Researcher: The binder covers a patch of strands and neighbouring loops on bacterial pyridoxine/pyridoxamine 5'-phosphate oxidase.

The target is: MVELGNTLTEDARWLVDFVRGTGGAVVASNSGTGAPESAYVLVAATDAGKIVFGTNAQSRKFTNITSDPRVSMVLVQDGAHEVQLEGEARVLEGSDAAPATEALAAQHPGSTDTHDPENLRVVEVTVRWASRTDTTQQPPLAAELDLR

The starting minibinder, of 91 residues, is: LTPEDRRIGEAAKARLFARLERMLAADPPATAAEVRETVAEFYRENYDFLDARSRQILYEMAKFLAELGPGFSEEGLARFVRSNIERLRRR

Predicted complex (target, then binder):
């Protein structure tokens, strides 16, 4: 059921809902030369609080993540709600990818199906730190999330 | 967006949806690259008449399609395109 103990914290549940309400993110990764590289990805979230995305096995982001799993992501909703996060990426294999693939297919119908199966890679991000900003509030909200 | 801009954008989206459906129904069906180019061209030509949500959905479609690599599933492509047409119709 929940990978992080009994239940997600309130903030971790909020993050899952935010990811599901947004559906896309910029992911930053580290190249083999140390240069930061970023790309836009379609995202989903699992009930365990993981952020997941699919990518092409030949993509630069996949290569980078395989050599250095540290990533950051930014998600923006409606130009006014933002989450910045840091985490660790893991490439899911075999049956371990099924929950993430199902989450991606539910969030983005057709997205996993459109890939050639031999080229699809499913990546799971465990979030270690996150911060939210909301400029629609008065005063504007800025806060770190309690994910423990 | 002004009310006039919104009317122009909605009419343009309706024509896009009809075009995409014809492309998916063609024999042979349009490739992912052809769909990507159609979406990208529409985005460039109609940007000023689209709300922020529509702009983001169209950008995401084009970006996803550009990253597929050489192979793709015709059934997956059709499901993806139709799902996003539905998203673009909703507020």
């Amino acid at each position: 059921m929940v990978e992080l103990g009994n239940t997600l914290t309130e903030d971790a549940r909020w993050l899952v809902d935010f990811v599901r309400g947004t559906g896309g993110a910029v992911v930053a990764s580290n190249s083999g030369t140390g240069a930061p590289e970023s790309a836009y990805v379609l995202v989903a979230a699992t009930d365990a609080g993981k952020i997941v995305f699919g990518t092409n096995a030949q993509s630069r982001k996949f290569t980078n993540i395989t050599s250095d799993p540290r990533v950051s992501m930014v998600l923006v909703q409606d130009g006014a709600h933002e989450v910045q996060l840091e985490g660790e990426a893991r490439v899911l294999e075999g049956s371990d990818a099924a929950p993430a693939t199902e989450a991606l297919a539910a969030q983005h119908p057709g997205s996993t199906d459109t890939h050639d199966p031999e080229n699809l890679r499913v990546v799971e991000v465990t979030v270690r730190w996150a911060s939210r900003t909301d400029t629609t509030q008065q005063p504007p909200l800025a806060a770190e999330l309690d994910l423990r | 967006l002004t009310p006039e801009d919104r009317r122009i954008g909605e009419a343009a989206k309706a024509r896009l949806f009809a075009r995409l459906e014809r492309m998916l129904a063609a024999d042979p069906p349009a490739t992912a690259a052809e769909v990507r180019e159609t979406v990208a061209e529409f985005y460039r030509e109609n940007y000023d008449f689209l709300d922020a949500r529509s702009r983001q959905i169209l950008y995401e479609m084009a970006k996803f399609l550009a990253e597929l690599g050489p192979g793709f599933s015709e059934e997956g492509l059709a499901r993806f395109v139709r799902s996003n047409i539905e998203r673009l119709r909703r507020r």

How do they meet?

Modeller: All structures and binding effects here are inferred by computation, not measured. The binder's helix 3 lies across target Y40 and L42 and reaches target K61. Together with helix 4 and the connecting loop, it also covers the target loop from P109 to H115.

Researcher: What do the binder swaps R79L and F80L do in helix 4?

Modeller: Predicted affinity is much lower, with no reliable pose. R79 originally forms a salt bridge with target D113, while F80 rests against target G110 and S111. Leucines supply neither charge nor ring, and either loss could matter.

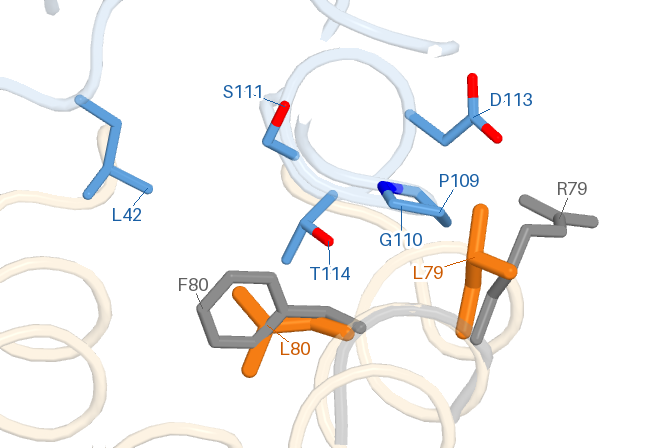
R79L and F80L overlaid on the earlier pose near target G110, S111 and D113, with old side chains gray, new ones orange and target residues blue. Here and below, any dashes link polar atoms that lie close in one sampled model; the text goes by what most predictions agree on, which may be fewer bonds.

Researcher: And S83L, further along that helix?

Modeller: This mutant is predicted to bind far worse. Serine sits against target P109, where leucine may be too bulky, though its placement is uncertain.

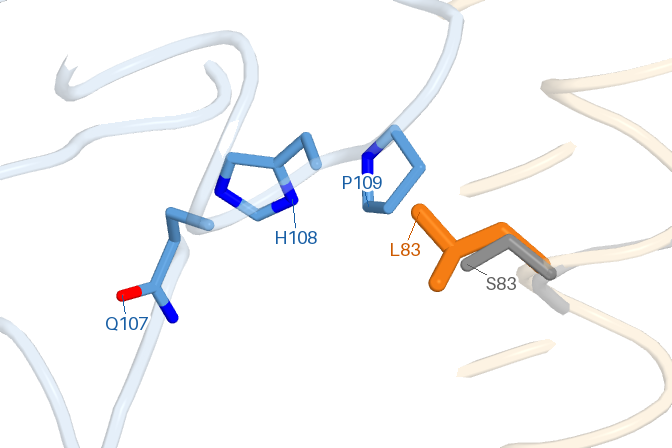
S83L overlaid on the earlier pose near target H108 and P109.

Researcher: Suppose S83L comes with F64W in helix 3.

Modeller: The modelled interaction is weaker than the start's. F64 nestles among target L42, S111, T114 and H115. The drop is smaller than with S83L alone, so tryptophan may compensate somewhat, but no dependable pose shows how.

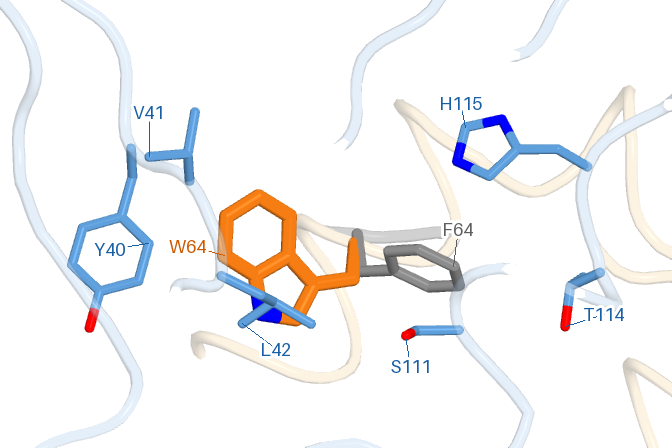
F64W overlaid on the earlier pose near target L42, S111, T114 and H115.

Researcher: What about E60G in helix 3?

Modeller: Predicted affinity is higher, making this the running best. Glycine gives up glutamate's hydrogen bond to target Y40 and most of its packing on target Y40 and L42, while binder Q56 gains a hydrogen bond to the target's V76 backbone. Removing a charged side chain beside hydrophobic L42 may help the helix settle.

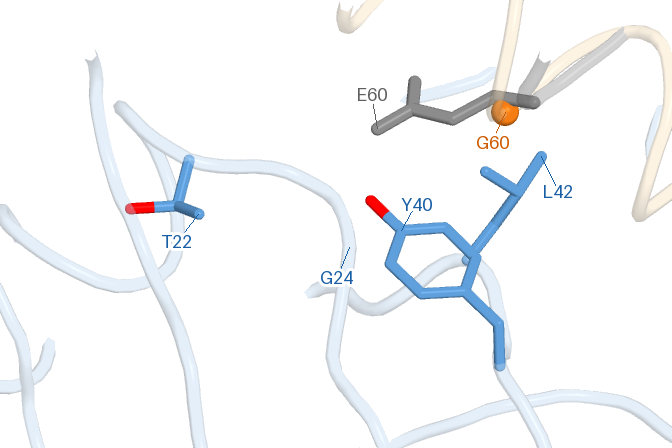
E60G beside target Y40 and L42.

Researcher: And Y59A, next door?

Modeller: The modelled interaction gets weaker. Tyrosine lies against target Y40, whereas alanine keeps no lasting contact, probably because it is too short.

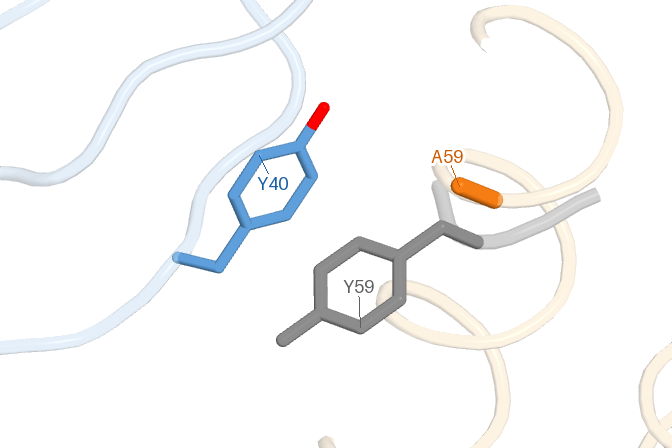
Y59A beside target Y40.

Researcher: How does F80A fare in helix 4?

Modeller: It is predicted to bind much worse and cannot be placed confidently. In the running best, F80 touches target L42, G110 and S111, so alanine probably leaves a hydrophobic gap.

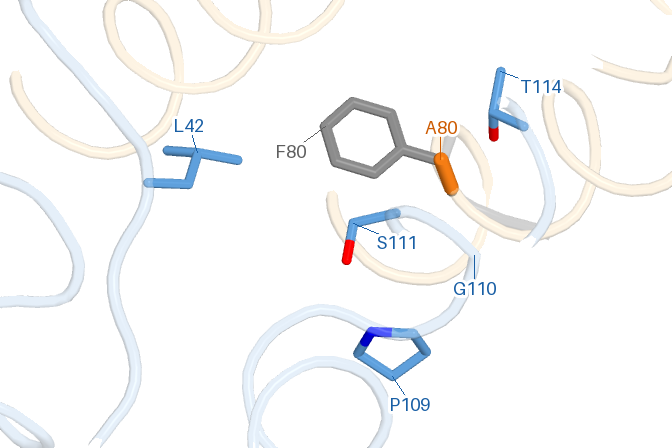
F80A overlaid on the earlier pose near target L42, G110 and S111.

Researcher: Take K63A in helix 3 with S73T in the loop.

Modeller: The modelled interaction gets much stronger, and both swaps join the running best. Alanine keeps lysine's contact with target Y40, without the charge. Threonine retains the backbone hydrogen bond with target T114 and adds a hydrogen bond to the target's D113 backbone, while binder L77 gains packing against target T114. Neither swap can be credited alone.

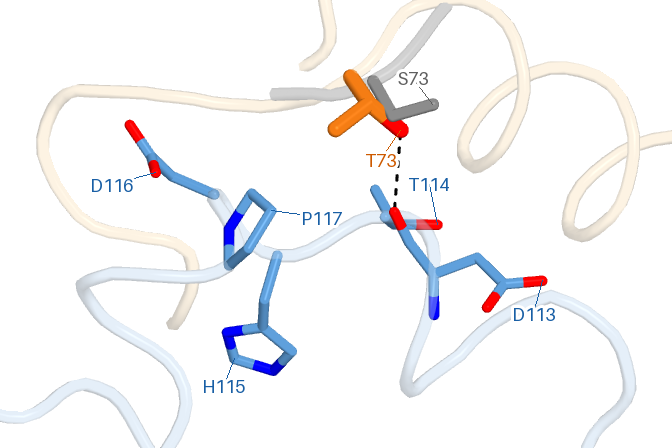
S73T beside target D113, T114 and H115.

Researcher: What does G76K do in helix 4?

Modeller: Predicted affinity falls sharply, leaving no trustworthy pose. Glycine's backbone hydrogen-bonds to target T114, an approach perhaps too close to accommodate lysine.

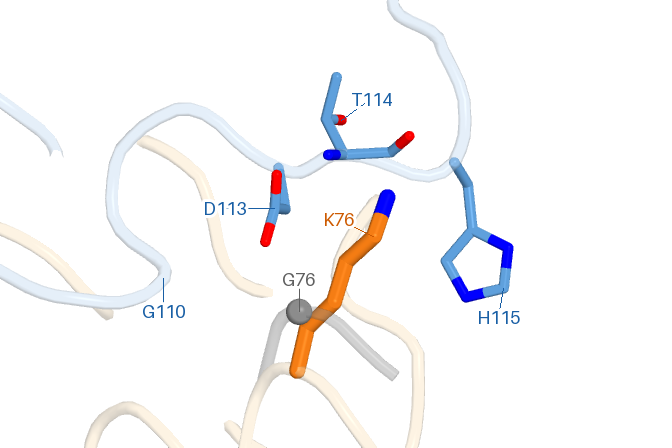
G76K beside target G110, D113 and T114.

Researcher: And E67T in helix 3?

Modeller: That mutant is predicted to bind far worse. Glutamate's salt bridge with target K61 disappears, and threonine only brushes target Y40 and N56. Both reach and negative charge seem useful here.

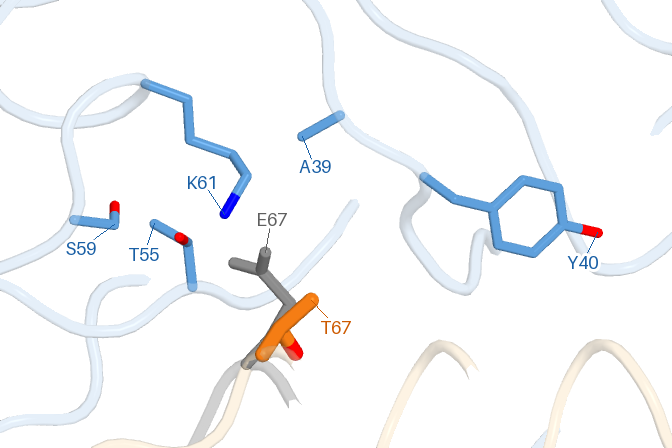
E67T near target Y40 and K61.

Researcher: What about its neighbour, L68Q?

Modeller: Predicted affinity is lower. Leucine rests on target T114 and H115; glutamine instead meets target T55 and hydrogen-bonds to the target's G54 backbone. Binder G71 and F72 gain contacts, but F64 loses some packing and T73 its bond to target D113. Those losses, or the cost of burying a polar group, may outweigh the gains.

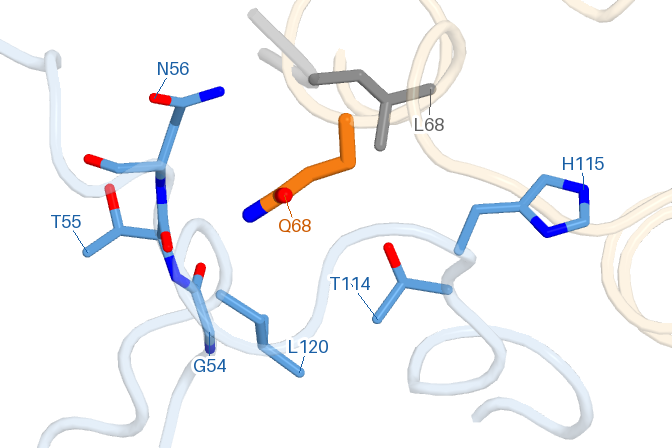
L68Q among target G54, T55, T114 and H115.

Researcher: Consider G60F, F64Q and P70H, all in helix 3.

Modeller: The modelled interaction gets much weaker, and the pose shifts. Where glycine made little contact, F60 presses against target G24, A25, Y40 and L42. Q64 hydrogen-bonds to the target's S111 backbone but loses the ring's packing on target T114 and H115. Position 70 only grazes the target either way. Crowding at 60 and polarity at 64 are both plausible causes.

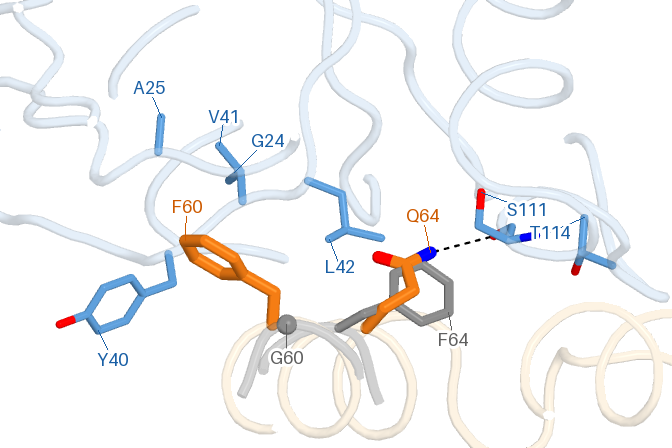
G60F and F64Q near target G24, Y40, L42 and S111.

Researcher: How about A63Y, on the same helix?

Modeller: It is predicted to bind worse. Both residues lean on target Y40, so the contacts leave the difference unexplained.

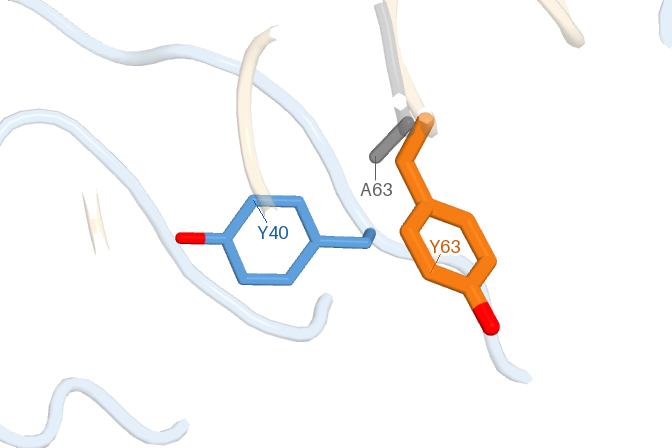
A63Y beside target Y40.

Researcher: What happens with A11E in helix 1, L68F in helix 3 and F72L in the loop?

Modeller: Predicted affinity rises, and all three enter the running best. Position 11 has no steady target contact before or after. F68 leaves target T114 and H115 for target G54, T55, N56 and L120. L72 settles against target S111, where F72 only skimmed target T114 and D116. Binder E67 and G71 gain hydrogen bonds, although A63 and F64 lose some packing. The benefit belongs to the combination.

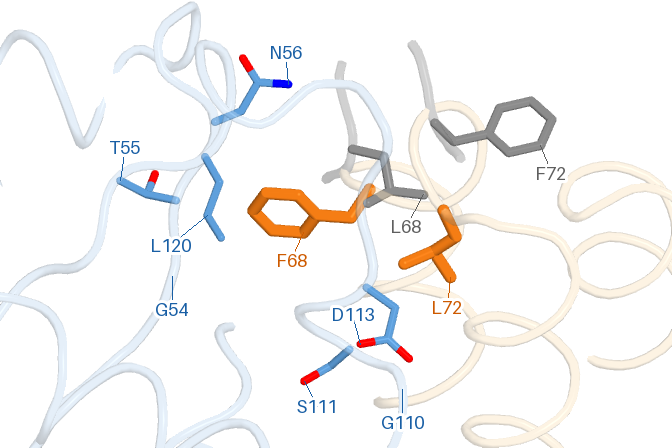
L68F and F72L near target T55, N56, S111 and L120.

Researcher: And E67H with G76S?

Modeller: This pair is predicted to bind much worse, with an unresolved pose. Histidine cannot supply glutamate's negative charge for target K61 and may disturb its contacts with target N56. Serine adds bulk where glycine lightly touches target G110 and D113. Either could contribute.

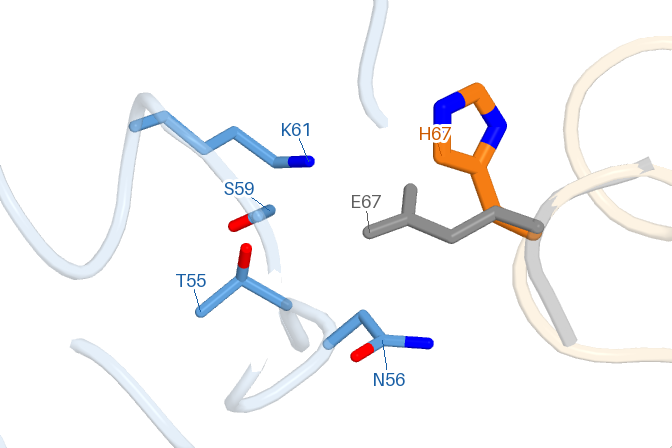
E67H overlaid on the earlier pose near target N56 and K61.

Researcher: What does F64K do?

Modeller: Predicted affinity is far lower. Lysine still touches target L42 and S111, even adding a hydrogen bond to the latter's backbone. That probably fails to repay the cost of placing a charge against a hydrophobic surface.

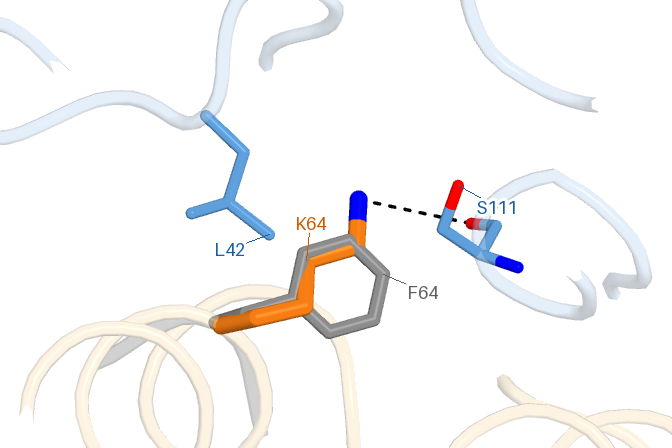
F64K beside target L42 and S111.

Researcher: What if F68L restores the leucine?

Modeller: The modelled interaction gets stronger, giving a new running best. Leucine keeps the ring's contacts with target G54, T55, N56 and L120. Binder A63 regains target Y40, and E67 engages target T55 and N56 more fully, suggesting that the smaller side chain lets helix 3 seat better. The earlier triple mutant thus probably gained despite L68F.

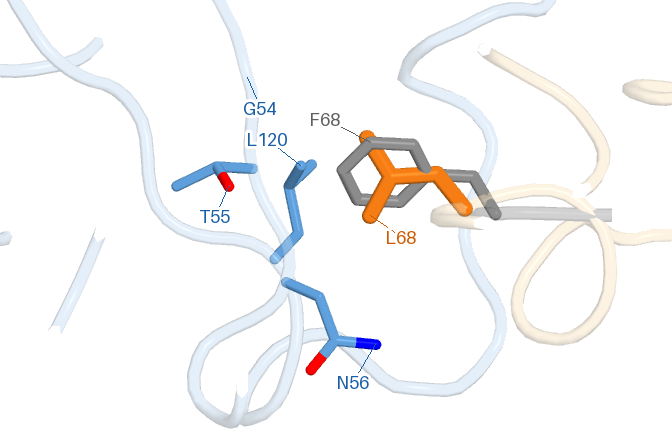
F68L among target G54, T55, N56 and L120.

Researcher: And G71Y, at the end of helix 3?

Modeller: Predicted affinity is about unchanged, so glycine stays. Tyrosine keeps the backbone bond with target H115 and adds packing on target N56, T114 and N119. Lost contacts may cancel that: glycine's bond to target T114, binder P70's to target H115, and binder L68's packing on target G54.

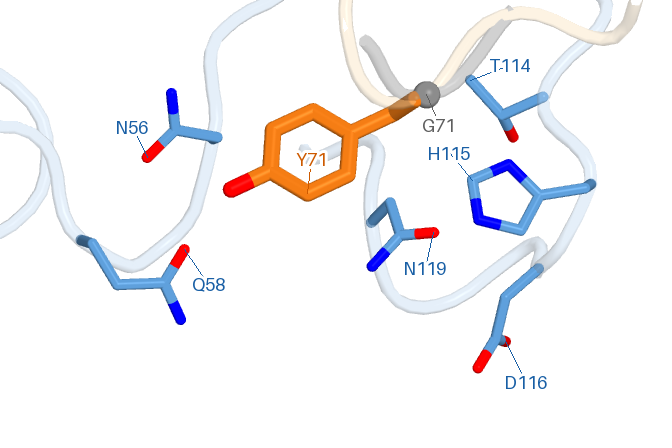
G71Y near target N56, T114, H115 and N119.

Researcher: How do Y59F and L68F fare together?

Modeller: The mutant is predicted to bind worse. Both positions keep their packing partners, but binder E67 loses hydrogen bonds to target T55 and N56. This fits a preference for leucine at 68, though removing tyrosine's hydroxyl may also count.

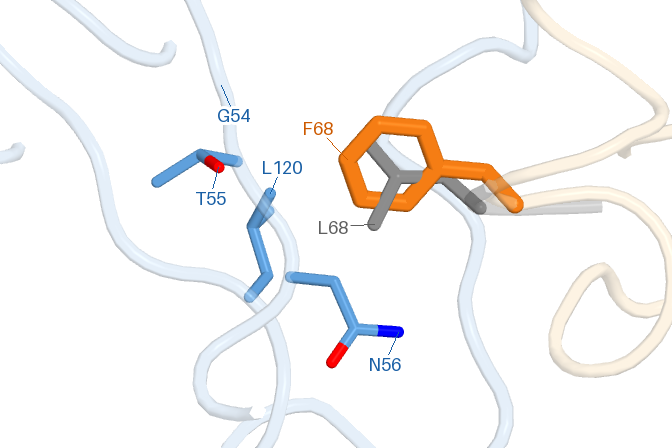
L68F among target G54, T55, N56 and L120.

Researcher: What about Y59L, F64H and L72A?

Modeller: The modelled interaction gets far weaker. L59 still meets target Y40. H64 keeps its packing and adds hydrogen bonds to target S111 and T114, but is more polar than phenylalanine. A72 loses leucine's contacts with target S111 and H115, and binder L68 slips from target G54 and T55 to T114 and H115. The swaps' separate effects are unknown.

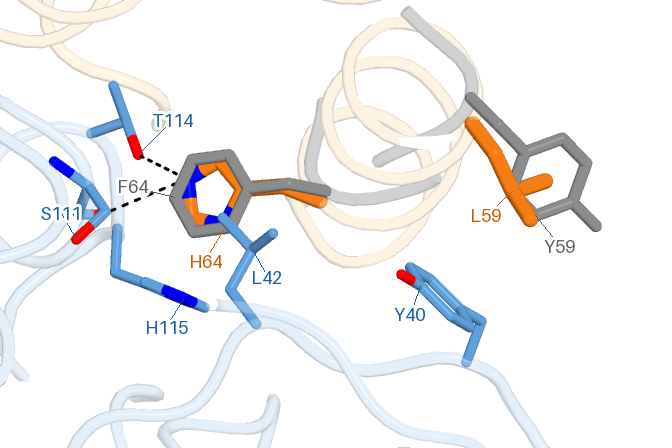
Y59L and F64H near target Y40, L42, S111 and T114.

Researcher: Which design comes out best overall?

Modeller: The running best after F68L, which is predicted to bind far better than the start. It carries A11E, E60G, K63A, F72L and S73T.

Its sequence is: LTPEDRRIGEEAKARLFARLERMLAADPPATAAEVRETVAEFYRENYDFLDARSRQILYGMAAFLAELGPGLTEEGLARFVRSNIERLRRR

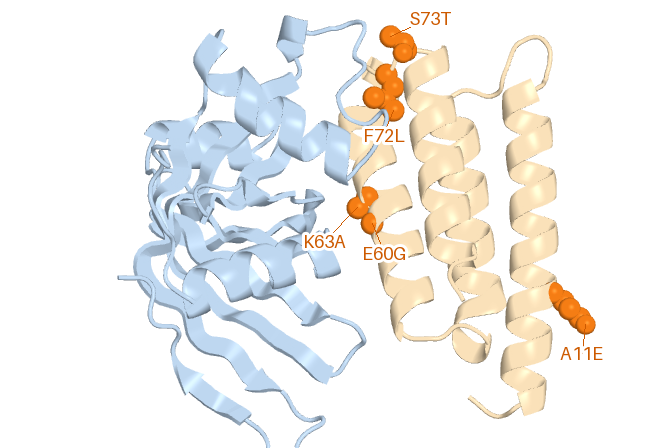
The final complex, with the target pale blue, the binder pale orange and side chains that differ from the start as orange spheres.

Researcher: So what does this target want from a binder?

Modeller: The predictions favor hydrophobic rings at binder positions 64 and 80 against target L42, tyrosine at 59 against target Y40, and glutamate at 67 opposite target K61. They prefer leucine at 68, beside target T55 and L120, to glutamine or phenylalanine. Binder L72 and T73 suit the target loop, though each is supported only in combination.

Close approaches appear to need small binder residues: glycine at 60 and 76, alanine at 63 and serine at 83. The predictions argue against bulk there, and against polar or charged replacements at 64, even ones that add hydrogen bonds.